# Editing a nanobody against a Clostridiaceae DUF2004 domain-containing protein

Target, a DUF2004 domain-containing protein from Clostridiaceae, or one domain of it: MLDKNTIIQNLQNEGLDEIDEIEYDDEDVIVLNFFYTFDETELDAARQFANDNAEEEKTEDEWYEECFLPYLTDMAADNIKDIVDEIGEKFDLEGEFILYEMDRDYHDQCECILVLTKKGKDVDIEQILEEIEQ

Starting nanobody, numbered sequentially: EVQLVESGGGLVQPGRSLTLSCAASGSTSSLRRMGWYRQAPGKQRELVAAIEGDSTTYADSVKGRFTISRDNAKNSIYLQMNSLRPEDTALYYCARLRLVGGRADYWGQGTQVTVSS

Backbone model:
């Protein structure tokens, strides 16, 4: 049996915010919904990247949608992957996650879904998401 | 944490209008998707209207009469309620919705709307 409370505590200790369990009808699967919150250092890095990489006559849309937001998404994905890999080793689990598309007006956080399973169990995260969204 | 405070409720006659306000306070900009719920006496809480960016949705019972809107500069959402009916009488709540499943995870204390002659 998976120790959900201990797993959630460890994810909180790694800095993931507002972690909520979504009930799923499979005892070997844990579905978690949470936020990754960017600090000012991460936001400043994304701004600098966008300033350096948007074309000289850039539109506001290009700066945000092609540079700033993709940078933040990639940074969050990298950090979340490290956290999930560490949790997976500690609890003998496999993890797969999806980041929701960010909005330029609401860019200090990224909303995420994480599916944790026992090692060796095949899961289809997109199918799980479709079942949850119903 | 997010704190939500509703205001603007009151006692009004049928056919009149009210505007509800919900002010968000706290440190999160993840108020991207928000909504209004209501709970009449003896009934379950139901979604009335939701907003995400420019996209809005409404319960069938209020379509054409209620309008949800947002002012990002004030971290606030509003519910314009026109052509009010006695069956609109309820405690109205503002809520933050997660993108996943439209699940509400922060609630205000509610503001009472009573429609009676």
């Amino acid at each position: 049996m998976l120790d959900k409370n201990t797993i959630i505590q460890n994810l909180q200790n790694e800095g993931l915010d507002e972690i909520d369990e979504i009930e799923y009808d499979d005892e070997d699967v844990i579905v978690l919904n949470f936020f990754y919150t960017f600090d000012e250092t991460e936001l400043d890095a994304a701004r600098q990247f966008a300033n350096d990489n948007a074309e000289e006559e850039k539109t506001e849309d290009e700066w945000y949608e092609e540079c700033f937001l993709p940078y933040l998404t990639d940074m969050a994905a990298d950090n979340i992957k490290d956290i999930v890999d560490e949790i997976g080793e500690k609890f003998d689990l496999e993890g797969e996650f999806i980041l929701y598309e960010m909005d330029r007006d609401y860019h200090d956080q990224c909303e995420c879904i994480l599916v944790l399973t026992k090692k060796g169990k095949d899961v289809d995260i997109e199918q799980i998401l479709e079942e949850i969204e119903q | 944490e997010v704190q939500l405070v509703e205001s603007g409720g009151g006692l009004v006659q049928p056919g009149r209008s009210l505007t509800l306000s919900c002010a968000a306070s706290g440190s999160t900009s993840s108020l991207r998707r928000m909504g209004w719920y209501r709970q009449a006496p003896g009934k379950q809480r139901e979604l009335v209207a939701a907003i995400e960016g420019d996209s809005t949705t409404y319960a069938d019972s209020v379509k054409g009469r209620f309008t949800i809107s947002r002012d990002n500069a004030k971290n606030s959402i509003y519910l314009q309620m026109n052509s009010l009916r006695p069956e609109d009488t309820a405690l109205y709540y503002c809520a933050r919705l997660r993108l996943v499943g439209g699940r509400a995870d922060y609630w205000g204390q509610g503001t009472q709307v009573t429609v009676s002659s």

All structures and binding outcomes here are computed predictions rather than laboratory measurements.

## R to P at position 32

Computed binding goes down with proline at this CDR1 position, so the starting design remains the incumbent. The binder's R32 hydrogen-bonds to the backbone of target E101 and lies against target D103 and Y106. Proline keeps only the contact with Y106, and its inability to donate a hydrogen bond probably contributes to the loss.

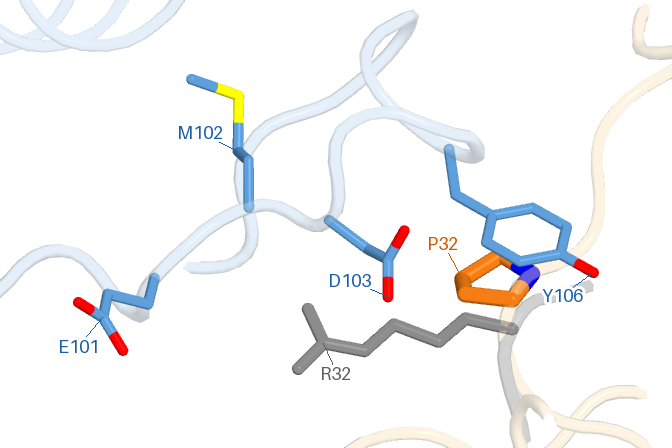
R to P at position 32, with the old side chain gray, the new one orange, and target E101, M102, D103 and Y106 blue. In every panel, a dashed line is a polar contact in that particular model; only those that persist from model to model count as bonds in the text.

## S to I at position 30 and R to W at position 103

With isoleucine in CDR1 and tryptophan in CDR3, the variant scores far below the incumbent. S30 originally rests on target Q109, while R103 forms a salt bridge with target D20 and contacts I22 and N33. The variant cannot be placed reliably. Losing the salt bridge may matter, but the edits' effects cannot be separated.

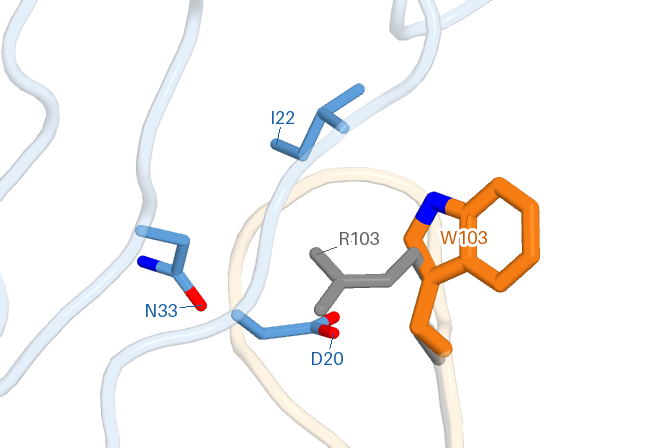
R to W at position 103, beside target D20, I22 and N33.

## L to K at position 99

The lysine variant is predicted to bind far worse. In CDR3, the binder's L99 packs against target Y100 and E111, with a backbone hydrogen bond to the latter. No dependable pose emerges for lysine, but a charge is plausibly costly where a nonpolar side chain fits.

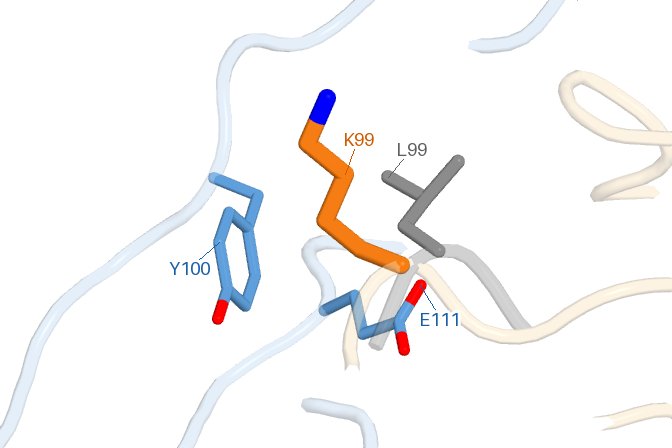
L to K at position 99, beside target Y100 and E111.

## T to N at position 28

Asparagine here leaves computed binding about level and is not kept. T28, in CDR1, only grazes target D108 and Q109. N28 gains a backbone hydrogen bond to Q109, perhaps offset as binder S30 loses its packing on that residue and binder V100 loses target I113.

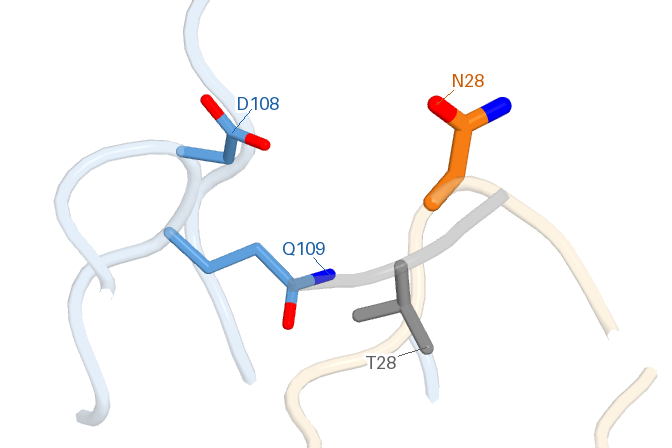
T to N at position 28, near target D108 and Q109.

## R to Y at positions 32 and 96

Computed binding goes down sharply with the paired tyrosines. In the incumbent, R32 engages the target loop around E101, and R96 in CDR3 pairs with target E18 while leaning on F35. Tyrosine cannot supply that salt bridge, although neither edit can be singled out and the variant's placement is uncertain.

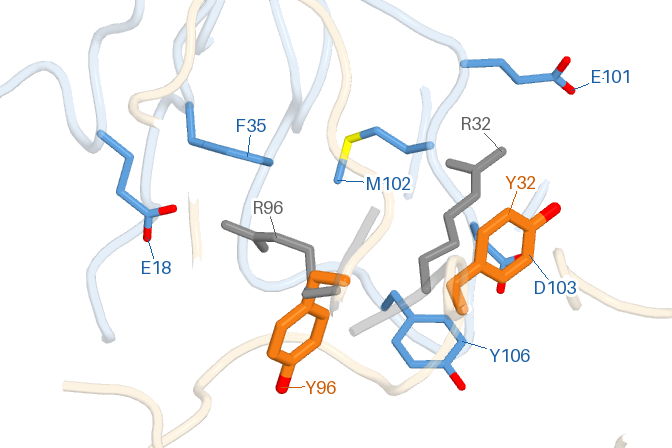
R to Y at positions 32 and 96, laid onto the earlier pose, with target E18, F35, E101, M102, D103 and Y106.

## S to F at position 29

The phenylalanine variant scores about even with the incumbent, which stays. S29, in CDR1, has no stable target contact, and F29 merely brushes target E18 and Q109. The ring seems to find little surface to bury against.

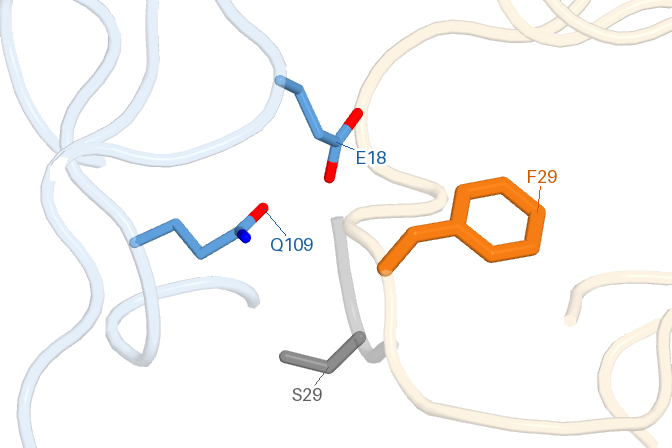
S to F at position 29, with the old binder laid onto the new pose near target E18 and Q109.

## R to S at position 103

With serine here, the nanobody is predicted to bind worse. R103 offers a charge to target D20, packing to I22 and a hydrogen bond to N33. The variant has no trustworthy pose, but a short, neutral side chain is unlikely to replace those interactions.

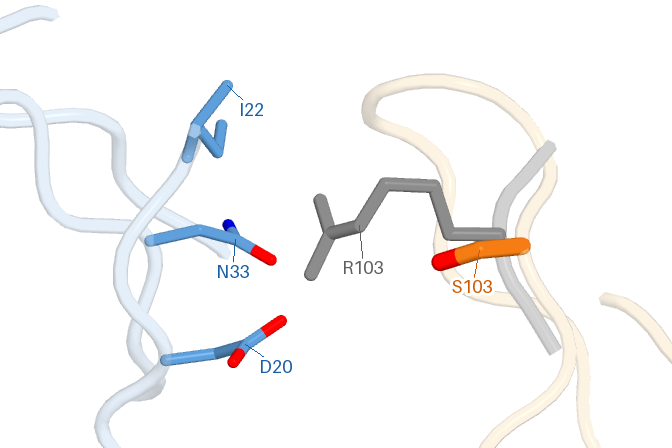
R to S at position 103, beside target D20, I22 and N33.

## G to F at position 101

Computed binding goes up with phenylalanine at this CDR3 position, and the variant becomes the incumbent. G101 hardly reaches target E133, whereas F101 settles against target I22 and the helical residues L129, I132 and E133. Burying this largely nonpolar patch probably outweighs losses elsewhere, including the hydrogen bond from binder R103 to target N33.

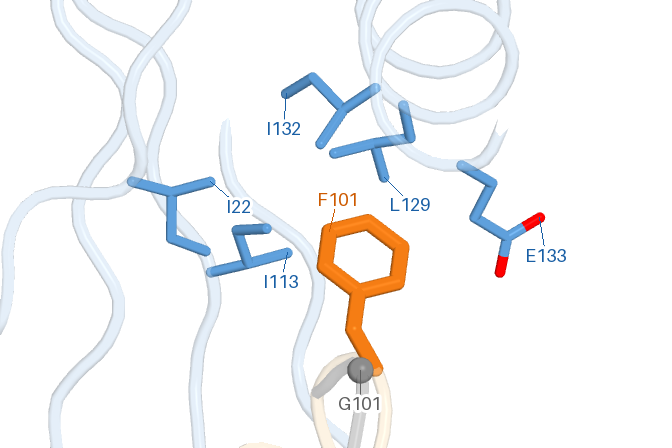
G to F at position 101, among target I22, I113, L129, I132 and E133.

## S to N at position 30

Asparagine makes little difference to predicted binding and is not carried forward. In the new incumbent, S30 touches target F35 and has a backbone hydrogen bond to Q109. N30 retains F35 and hydrogen-bonds to target E18 and Q109, but binder S29 loses its own bond to E18, suggesting an even exchange.

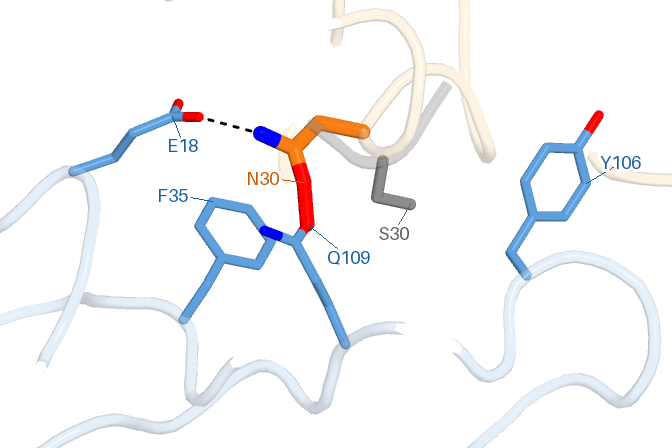
S to N at position 30, near target E18, F35, Y106 and Q109.

## T to D at position 57

Aspartate in CDR2 scores roughly level with the incumbent, so threonine stays. Neither residue makes steady contact with the target, which likely explains the indifference despite some shifted contacts elsewhere.

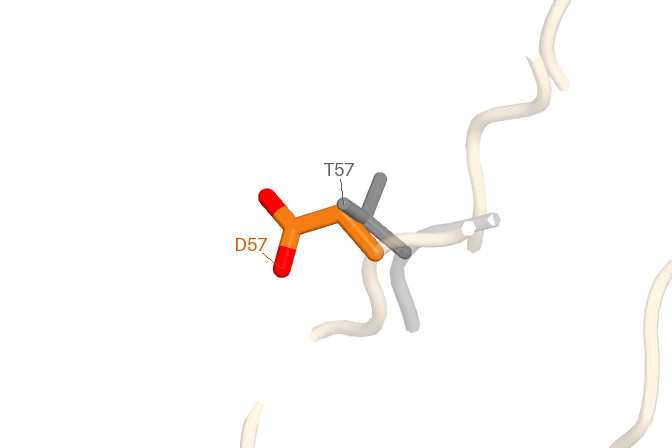
T to D at position 57, with no target residue close enough to draw.

## L to D at position 99

The aspartate variant scores far below the incumbent. The backbone hydrogen bond to target E111 survives, but leucine's packing against target Y100 and E111 disappears, and a negative charge now sits near that of E111. Binder R32 also loses its bond to the backbone of target E101. Repulsion may contribute, but since lysine also fares badly, lost nonpolar packing is the likelier common cause.

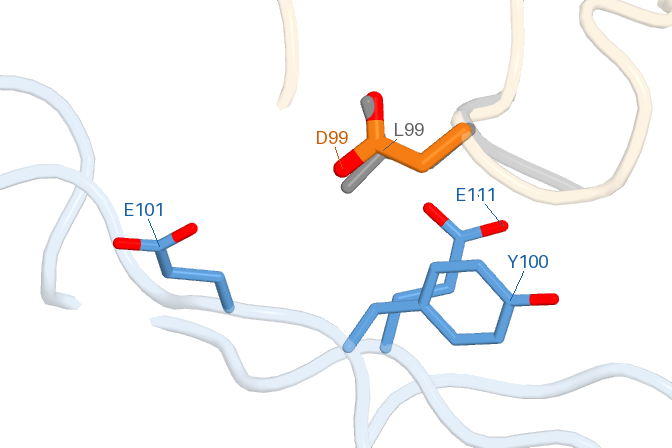
L to D at position 99, beside target Y100, E101 and E111.

## R to K at position 98

Computed binding goes down with lysine at this CDR3 position. R98 hydrogen-bonds to the backbones of target E18 and N33 and to the N33 side chain, while lying against N33 and F35. K98 keeps most of this and adds contact with target E111, but misses the N33 backbone. Arginine's branched array of donors appears to matter beyond its charge.

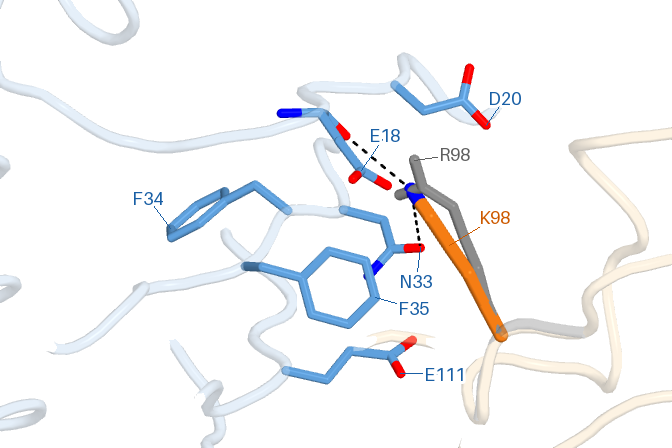
R to K at position 98, among target E18, D20, N33, F34, F35 and E111.

## L to I at position 97 and V to F at position 100

This CDR3 variant is predicted to bind far better, and both edits pass into the incumbent. Neither L97 nor I97 contacts the target steadily. V100 lies against target N33, Y100, E111 and I113; F100 gives up N33, adds I98 and C112, and preserves the backbone hydrogen bond to E111. Binder F101 also gains target I113, and binder R32 gains target Y100. Fuller coverage of the target's strands is a plausible explanation, though neither edit is tested alone.

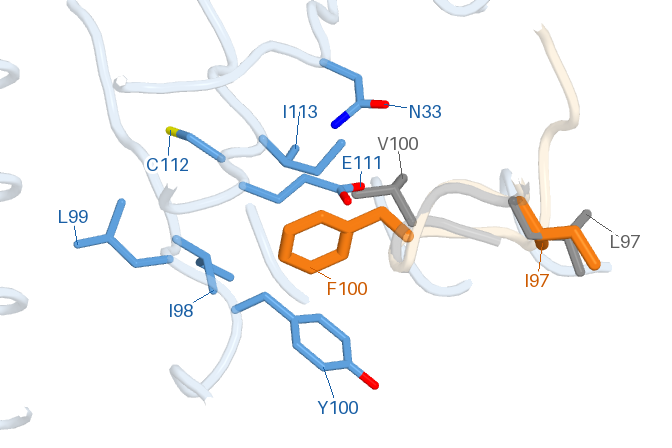
L to I at position 97 and V to F at position 100, with target N33, I98, L99, Y100, E111, C112 and I113.

## S to N at position 30, in the new incumbent

Computed binding again holds about steady with asparagine, and serine is retained. S30 now only skims target Q109. N30 packs against it, apparently too modest a change to matter.

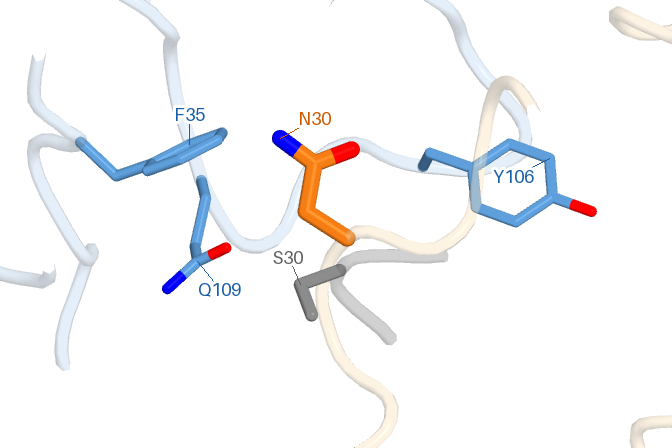
S to N at position 30, near target F35, Y106 and Q109.

## L to T at position 99 and F to L at position 100

Together, threonine and leucine send computed binding far down. The incumbent's L99 and F100 cover target I98, Y100 and the stretch from E111 to I113. The smaller replacements may leave this surface underfilled, but the variant yields no reliable pose, and the loss cannot be assigned to either edit.

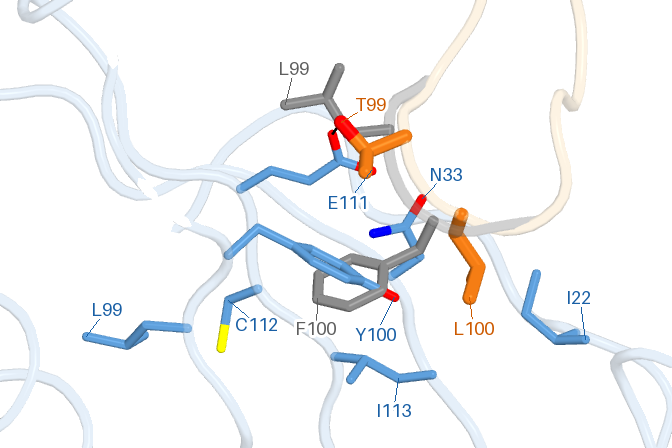
L to T at position 99 and F to L at position 100, with target I22, N33, L99, Y100, E111, C112 and I113.

## F to W at position 100

The tryptophan variant is predicted to bind about as well as the incumbent, which keeps phenylalanine. W100 meets the same target residues and retains the backbone hydrogen bond to E111, while binder R98 loses its packing against target F35. The site seems to accept a larger ring without rewarding it.

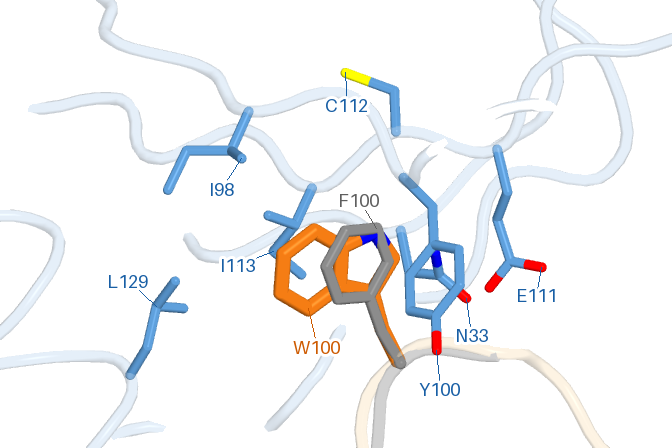
F to W at position 100, among target N33, I98, Y100, E111, C112, I113 and L129.

## The final design and what the target favors

The best design carries L to I at position 97, V to F at position 100 and G to F at position 101. It is predicted to bind far better than the start, with a confidently modelled interface.

Final sequence: EVQLVESGGGLVQPGRSLTLSCAASGSTSSLRRMGWYRQAPGKQRELVAAIEGDSTTYADSVKGRFTISRDNAKNSIYLQMNSLRPEDTALYYCARIRLFFGRADYWGQGTQVTVSS

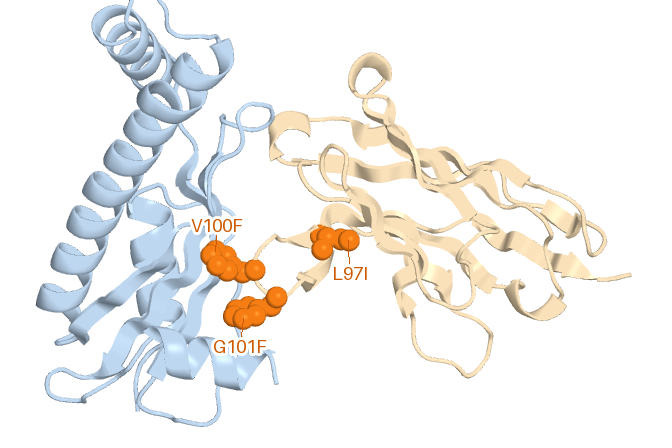
The final complex, with the target pale blue, the binder pale orange and side chains that differ from the start as orange spheres.

The predictions favor a nonpolar center in CDR3: leucine at 99 against target Y100, an aromatic ring at 100 over target I98, C112 and I113, and phenylalanine at 101 between target I22 and the helix bearing L129 and I132.

Around that center they favor arginines. Binder R32 and R98 hydrogen-bond to the target backbone, while R103 and R96 pair with target D20 and E18, although R96 is never edited alone. The binder's framework residues R70 and N72 hydrogen-bond to target Y106, but their importance is untested.

The edits to avoid, by these predictions, are a charge of either sign at 99, shrinking 99 and 100 together, and replacing those flanking arginines, even with lysine at 98. The single edits tried at binder positions 28, 29, 30 and 57 leave computed binding essentially unchanged.